# Designing a minibinder for a Lactobacillaceae thioredoxin domain-containing protein

Target sequence: MYFQNNKVDKIQTKNEAVLFYNANCSHCQKIYPKIFWHNVLNFNNESKQIQTINVQNANNKHYLADFAIQATPTFMKTTNINQRLVSTNSQQIKQFIQTGGH

Starting binder: DFFFFFFHLNKFFIEEGIELFLELVEEYKNAKKKGDKKEMKKSKKDMSNLIKFVSKYRKDKRARKLLKFFLKLFKKL

Predicted starting complex, target first:
């Protein structure tokens, strides 16, 4: 399975949400394709696309400490870093993503 | 990005895309039963967006197979 493994220099505030994931994590591997297709559905609406940060990349591991991320996958609102979801449940993820568009 | 999409066209991603399209079909059918025209338009627009996206990569055999499946389901609506 192919994952993005690029260094992420900053969290993009233009995206309403960010996903912290580890490409070696089996439950992360389950949810990543769902996020891919979500971003495809929103290819014309960048704010609704989810930025993904692969913390397997050593250059990205600092985000775990910076934001006190204790588990992967973790979704976080870029407009409110206290709004987080640790889940592999498609319905919970959909609800979380949809409520951040204000 | 074209190269980004090319790397994600494996069996697992294709299966997830199929599942998503089937969910959208069910959402459309349920909205139709309820007479919810707003939800009917939304689900049909989402299906159309998936079709448009995959159609950009018609050079890839896996993308052509997926597109054929999506169009078959979409035409039955």
């Amino acid at each position: 399975m192919y994952f993005q493994n690029n260094k992420v220099d900053k969290i993009q505030t233009k995206n309403e949400a960010v996903l912290f994931y580890n490409a070696n994590c089996s439950h992360c591997q389950k949810i990543y394709p769902k996020i891919f297709w979500h971003n495809v559905l929103n290819f014309n609406n960048e704010s609704k696309q989810i930025q993904t940060i692969n913390v397997q990349n050593a250059n990205n591991k600092h985000y775990l400490a910076d934001f006190a991320i204790q588990a992967t996958p973790t979704f976080m609102k870029t407009t409110n870093i206290n709004q987080r979801l640790v889940s592999t449940n498609s319905q919970q993820i959909k609800q979380f993503i949809q409520t951040g568009g204000h | 990005d074209f190269f980004f999409f090319f790397f994600h066209l494996n069996k697992f991603f294709i299966e997830e895309g199929i599942e998503l399209f089937l969910e959208l079909v069910e959402e459309y059918k349920n909205a139709k039963k309820k007479g919810d025209k707003k939800e009917m338009k939304k689900s049909k627009k989402d299906m159309s967006n998936l079709i448009k996206f995959v159609s950009k990569y018609r050079k890839d055999k896996r993308a052509r197979k997926l597109l054929k499946f999506f169009l078959k389901l979409f035409k039955k609506l």

Every structure and outcome here comes from computer prediction, and none has been measured in the lab.

## The helices facing target P33 and W37

Problem: What's the verdict on F12Y+L50I+F53L?

Solution: Very unfavourable, with much weaker predicted binding. Binder position 12 loses target M1, position 50 loses target W37, and position 53 loses target F36. Giving up contacts with two aromatic rings probably costs hydrophobic burial. The starting design remains the parent.

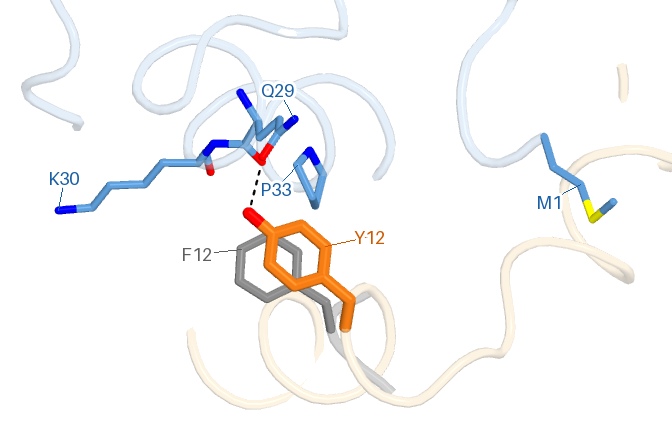
F12Y near target M1 and P33, with the old side chain gray, the new one orange and target residues blue. Here and below, any dashes link polar atoms that lie close in one sampled model; the text counts only contacts that most of the models share.

Problem: Is the N10H+F12S+F13I variant a weaker or stronger partner for the target?

Solution: Stronger, the prediction says. In the binder's loop, H10 hydrogen-bonds to the backbone of target M1 and touches Y2. On the first helix, S12 only grazes the target, while I13 trades target M1 and Y32 for W37, keeping P33, F36 and its backbone hydrogen bond to W37. The compact, branched side chain may fit better here, though the three replacements share the credit. This variant becomes the parent.

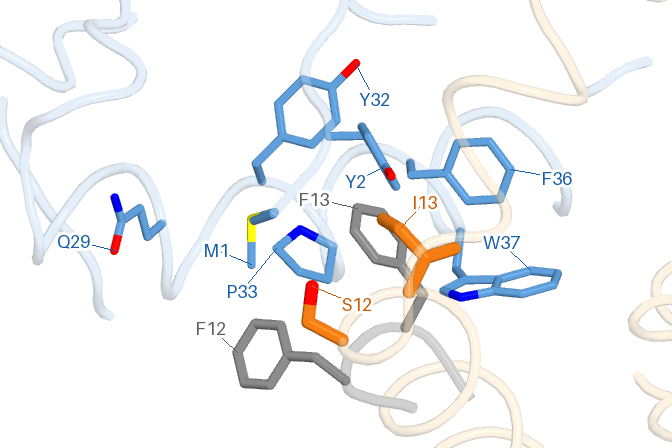
F13I and F12S beside target M1, P33, F36 and W37.

Problem: Is I13F+E16D+D46W likely to harm binding?

Solution: Yes, the predicted harm is large. Binder F13 and the shorter D16 both lose side-chain contact with target W37, although D16 keeps the salt bridge to target K34. Binder W46 simply touches target L41 as before. Keeping the charge pair is apparently not enough.

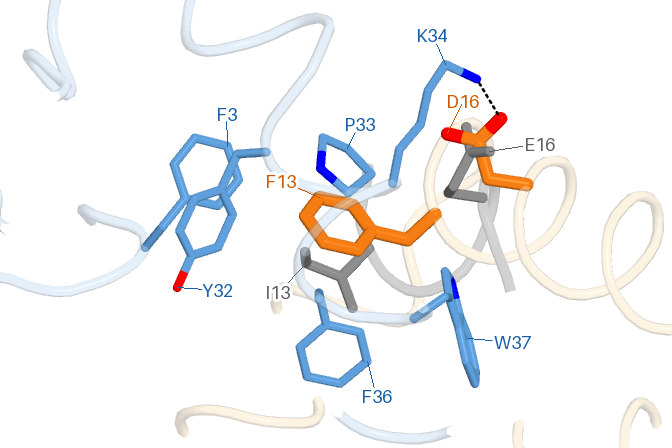
I13F and E16D beside target P33, K34, F36 and W37.

Problem: If we swap in F7L+H8N+E16Q, does the binder hold the target any differently?

Solution: Yes, its predicted hold weakens. Binder Q16 turns the salt bridge with target K34 into a neutral hydrogen bond and leaves W37. In the loop, L7 lets go of target Y2, and N8 picks up Y2 but loses the hydrogen bond to Y32. Any of these losses could contribute.

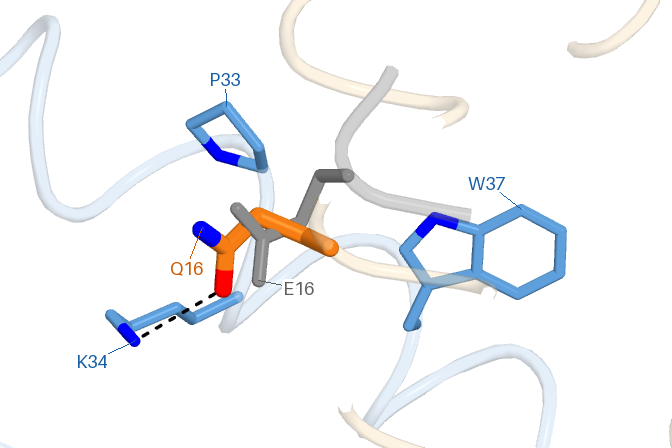
E16Q beside target P33, K34 and W37.

Problem: Would the binder bind better or worse after E16L+D46E+L66I?

Solution: Far worse, according to the model, which cannot place the binder reliably. In the parent, E16 pairs with target K34, while D46 and L66, on the second and third helices, touch target L41 and W37. Leucine cannot form that salt bridge, which is one plausible cause.

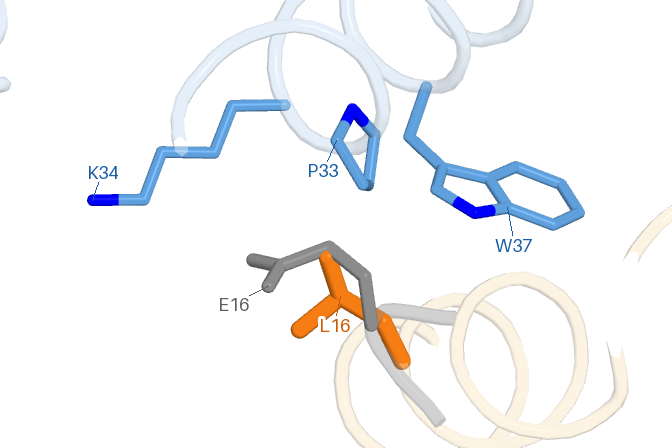
E16L with target P33, K34 and W37.

Problem: Tighter or looser binding after H10N+I13G+N49Y?

Solution: Looser, as predicted for a binder that now sits differently. G13 keeps the backbone hydrogen bond but has no side chain to cover target P33, F36 and W37. Binder N10 loses the hydrogen bond to target M1, and Y49 leaves target F43. New loop contacts apparently fail to compensate.

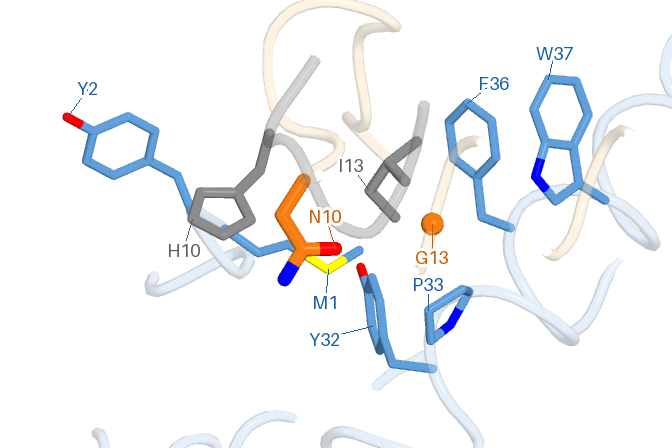
I13G and H10N near target M1, P33, F36 and W37.

Problem: What's the verdict on F7L+E16Q+L50E?

Solution: Strongly unfavourable in prediction, with no dependable binding arrangement. F7L+E16Q did less damage alongside H8N, so suspicion falls on L50E. It puts a charge where the parent's leucine rests against the hydrophobic target residues W37 and L41.

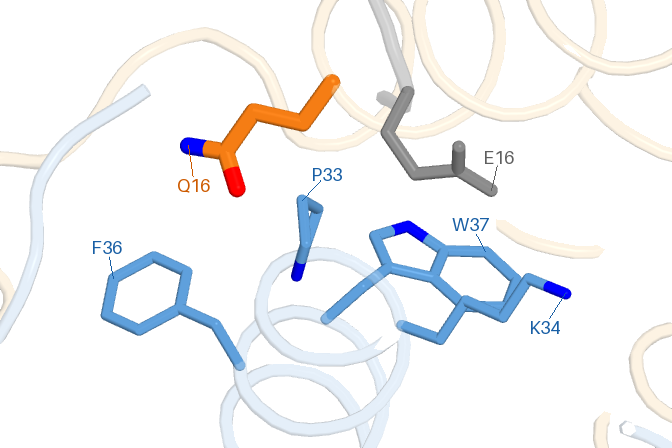
E16Q with target P33, K34, F36 and W37.

## The N-terminal loop and neighbouring helix positions

Problem: Does F4H+F7V+E16L make a weaker or stronger partner?

Solution: Much weaker, the model suggests. The binder repositions, and H4 and V7 lose target Q4 and Y2 respectively. Binder L16 retains only target P33, giving up both the K34 salt bridge and the W37 contact.

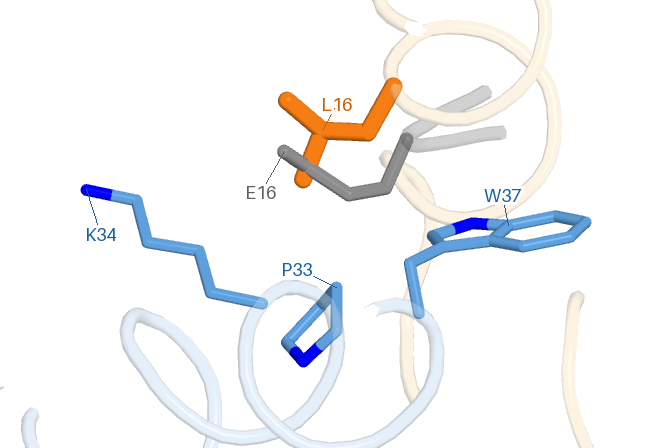
E16L near target P33, K34 and W37.

Problem: Is D1S+F4K+L50M likely to harm binding?

Solution: No, it is predicted to help. Binder S1 brushes target E46, K4 leaves target Q4, and the flexible M50 preserves contact with target W37 and L41. The binder resettles so that its F2 meets target Q4 and F36, with a backbone hydrogen bond to Q4. That loop anchor may explain the gain, as may removing an acid near target E46. This variant becomes the parent.

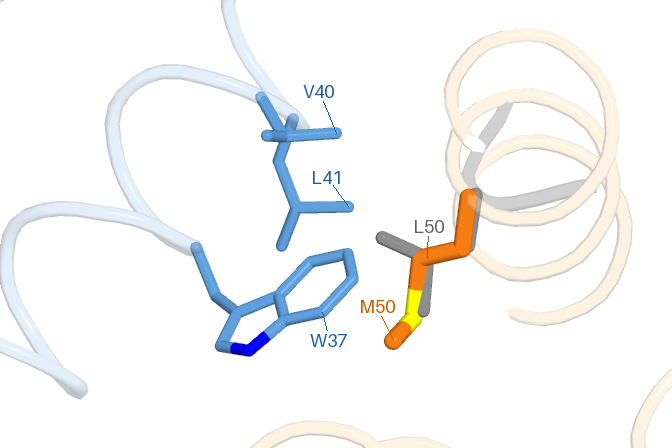
L50M beside target W37, V40 and L41.

Problem: With F5S+F6I+I13W swapped in, does the binder hold on any differently?

Solution: Yes, it loses much of its predicted hold. Binder S5 hydrogen-bonds to target Q4 but loses N6, and I6 moves from target F36 to Q4 and Y32. The bulky W13 reaches target Y2 and Y32 yet loses side-chain contact with W37. Touching more residues need not mean a better fit.

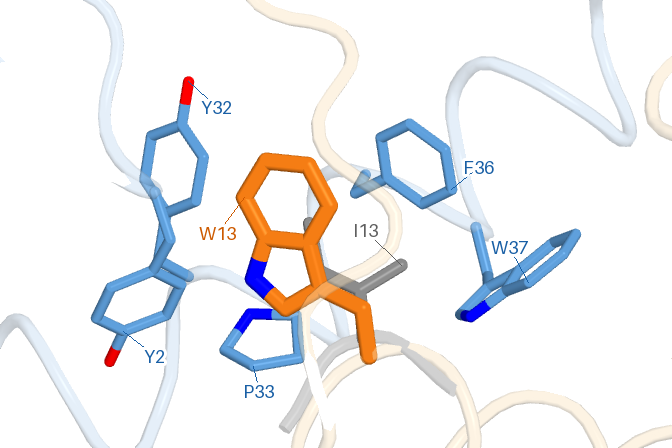
I13W among target Y2, Y32, P33, F36 and W37.

## Around the first helix

Problem: Would binding be better or worse after S12M+G17F+L20M?

Solution: Far worse in the prediction, which finds no convincing complex. All three positions lie on the binder's first helix. In the parent, S12 skims target M1 and P33, G17 lies close to target W37, and L20 rests against it. A phenyl ring at 17 may crowd that tryptophan, but there is no trustworthy structure to check.

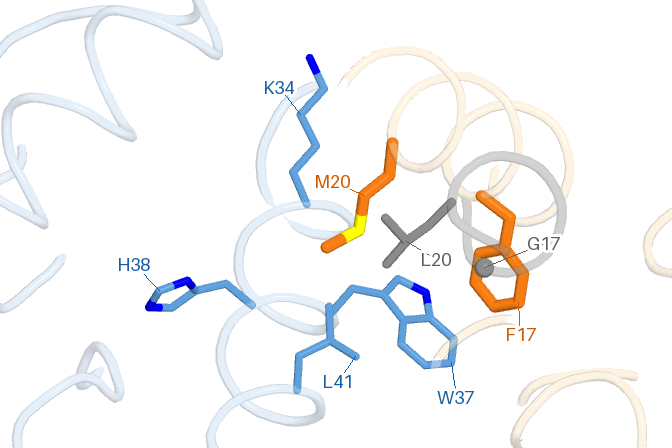
L20M and G17F with target K34, W37, H38 and L41.

Problem: Tighter or looser after H10N+I13Y+G17A?

Solution: Much looser, by prediction. Binder N10 still touches target M1, and A17 gains contact with W37. Binder Y13 hydrogen-bonds to the backbone of target Y2, but its side chain leaves W37. Binder F2 also loses target Q4 and T52, so the new contacts may come at the loop anchor's expense.

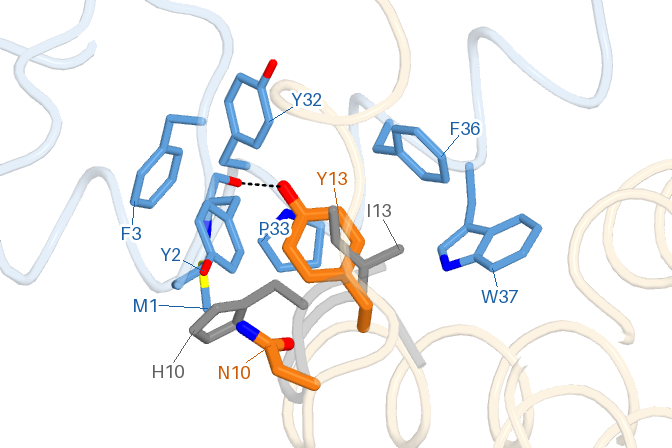
I13Y and H10N near target M1, Y2, Y32, P33 and F36.

Problem: What's the verdict on H10N+I13H+M50L?

Solution: Unfavourable, with weaker predicted binding. Binder N10 keeps target M1, and L50 keeps W37 and L41 while adding V40. The visible loss is at binder position 13, where the more polar histidine no longer lies against target W37, though its effect is not isolated.

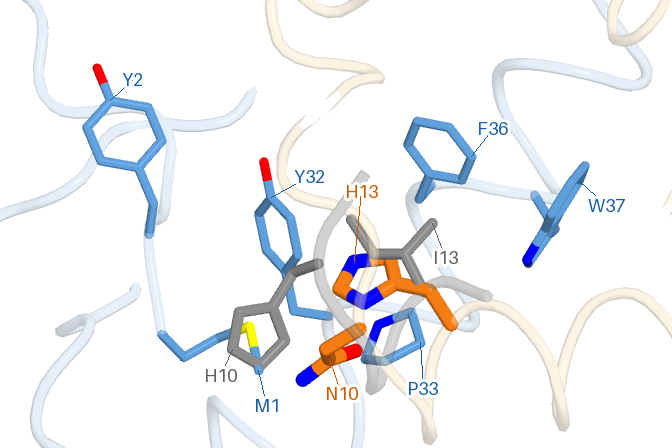
I13H and H10N near target M1, P33, F36 and W37.

Problem: Is F7H+I13M+E16L a weaker or stronger partner?

Solution: The model expects a far weaker one. Binder position 7 has no lasting contact either way, while M13 trades side-chain contact with target P33 and W37 for Y32. Binder L16 keeps all of glutamate's neighbours but lacks the salt bridge to target K34, suggesting that the charge matters as well as the shape.

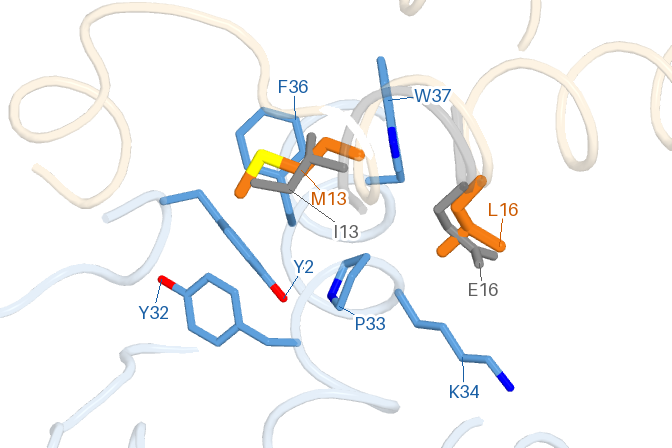
I13M and E16L beside target Y32, P33, K34, F36 and W37.

Problem: Is F6L+E16K+L20H likely to be harmful?

Solution: Yes, severely so in the prediction. Binder L6 still touches target F36, but K16 puts a positive charge beside target K34, probably turning attraction into repulsion. Binder H20 also leaves target W37 for L41.

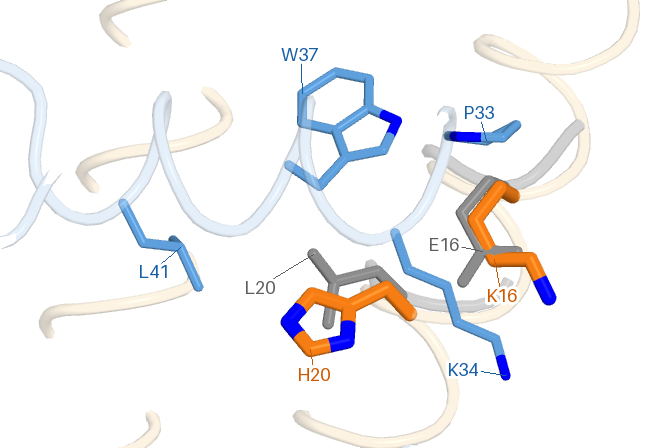
E16K and L20H near target K34, W37 and L41.

## The loop and the second helix

Problem: Does swapping in F5Q+F7Y+V54L change the binder's hold?

Solution: Not really; the prediction is about the same. Binder Q5 loses target N6 but hydrogen-bonds to Q4, perhaps offsetting binder F2's lost bond to that residue. Binder Y7 stays clear of the target, and L54 touches target W37 as valine did. The parent stays.

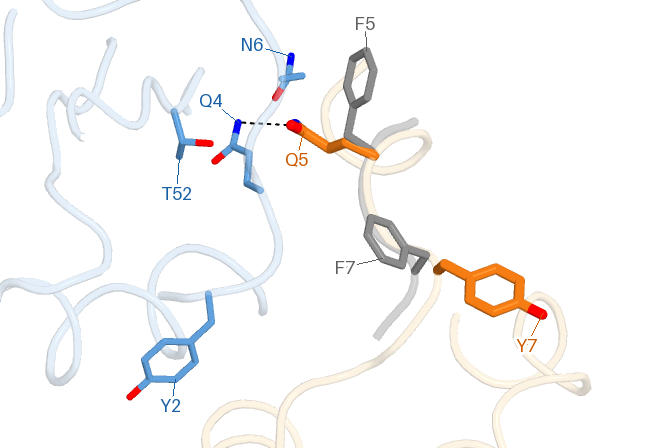
F5Q and F7Y near target Y2, Q4, N6 and T52.

Problem: Would the binder do better or worse after L22K+V54L+K75R?

Solution: Neither; predicted binding is similar. Binder positions 22 and 75 lie off the interface before and after, and L54 now only grazes target W37. Position 54 seems to tolerate either aliphatic side chain. These replacements are not carried forward.

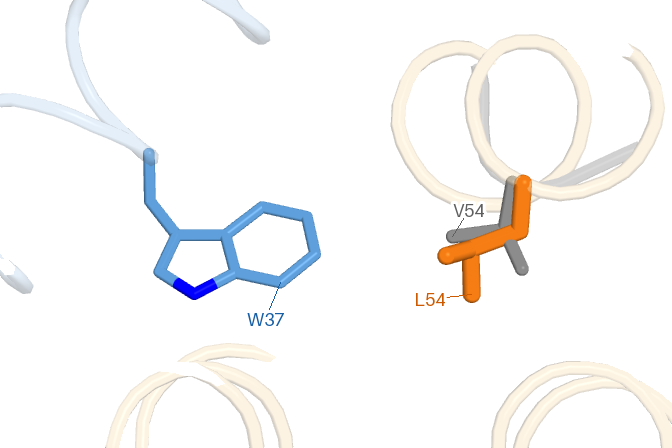
V54L beside target W37.

Problem: Tighter or looser after F5Y+M50L+F53K?

Solution: Far looser, the model says. Binder L50 keeps target W37 and L41, but Y5 loses N6, and binder F2 loses its hydrogen bond to target Q4. Binder K53 leaves target F36 and lies against V40 and F43, a hydrophobic patch that probably suits a charge poorly.

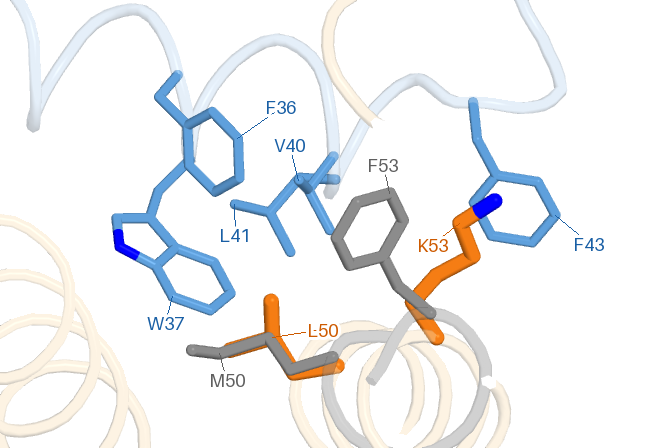
M50L and F53K beside target F36, W37, V40, L41 and F43.

Problem: What's the verdict on I13M+E16I+F53L?

Solution: Very unfavourable for predicted binding, and the binder's placement is uncertain. The variant removes the salt bridge to target K34 and alters two side chains that cover target F36. Their separate costs cannot be told apart.

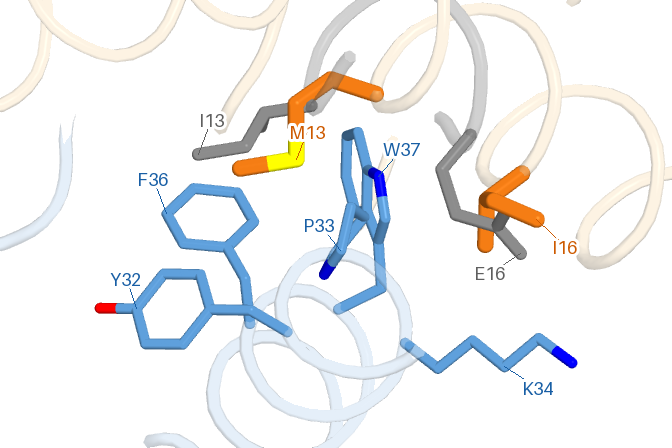
I13M and E16I with target P33, K34, F36 and W37.

## What this target wants

The best design carries D1S+F4K+N10H+F12S+F13I+L50M. Its interface is confidently modelled, and it is predicted to bind far better than the starting design.

Final binder: SFFKFFFHLHKSIIEEGIELFLELVEEYKNAKKKGDKKEMKKSKKDMSNMIKFVSKYRKDKRARKLLKFFLKLFKKL

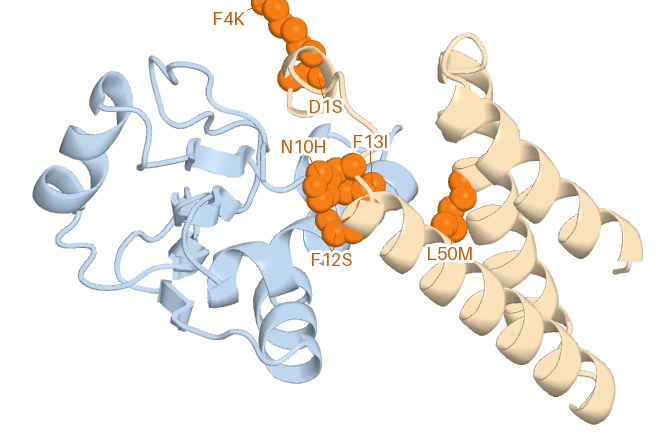
The final complex, with the target pale blue, the binder pale orange and side chains that differ from the start as orange spheres.

Because replacements came in groups, preferences at single positions are inferences. The predictions favor hydrophobic cover for the target helix bearing P33, F36, W37, V40 and L41. Target W37 is the centre, surrounded by binder I13, E16, L20, M50, V54 and L66.

On the binder's first helix, they favor isoleucine at 13, which reaches target P33, F36 and W37 together, and glutamate at 16, which pairs with target K34 while touching W37. Every variant that replaces either residue fares worse. Glycine at 17 and leucine at 20 are also best kept.

On the second helix, they favor methionine or leucine at 50, phenylalanine at 53 against target F36 and V40, and valine or leucine at 54. In the binder's loop, the favored arrangement has F2 anchored at target Q4, F3 and F6 against the target helix, and H10 beside target M1, while positions 5 and 7 allow some variation.

The predictions argue against large rings or glycine at binder position 13, a shortened, neutral or positive side chain at 16, and charges at 50 or 53.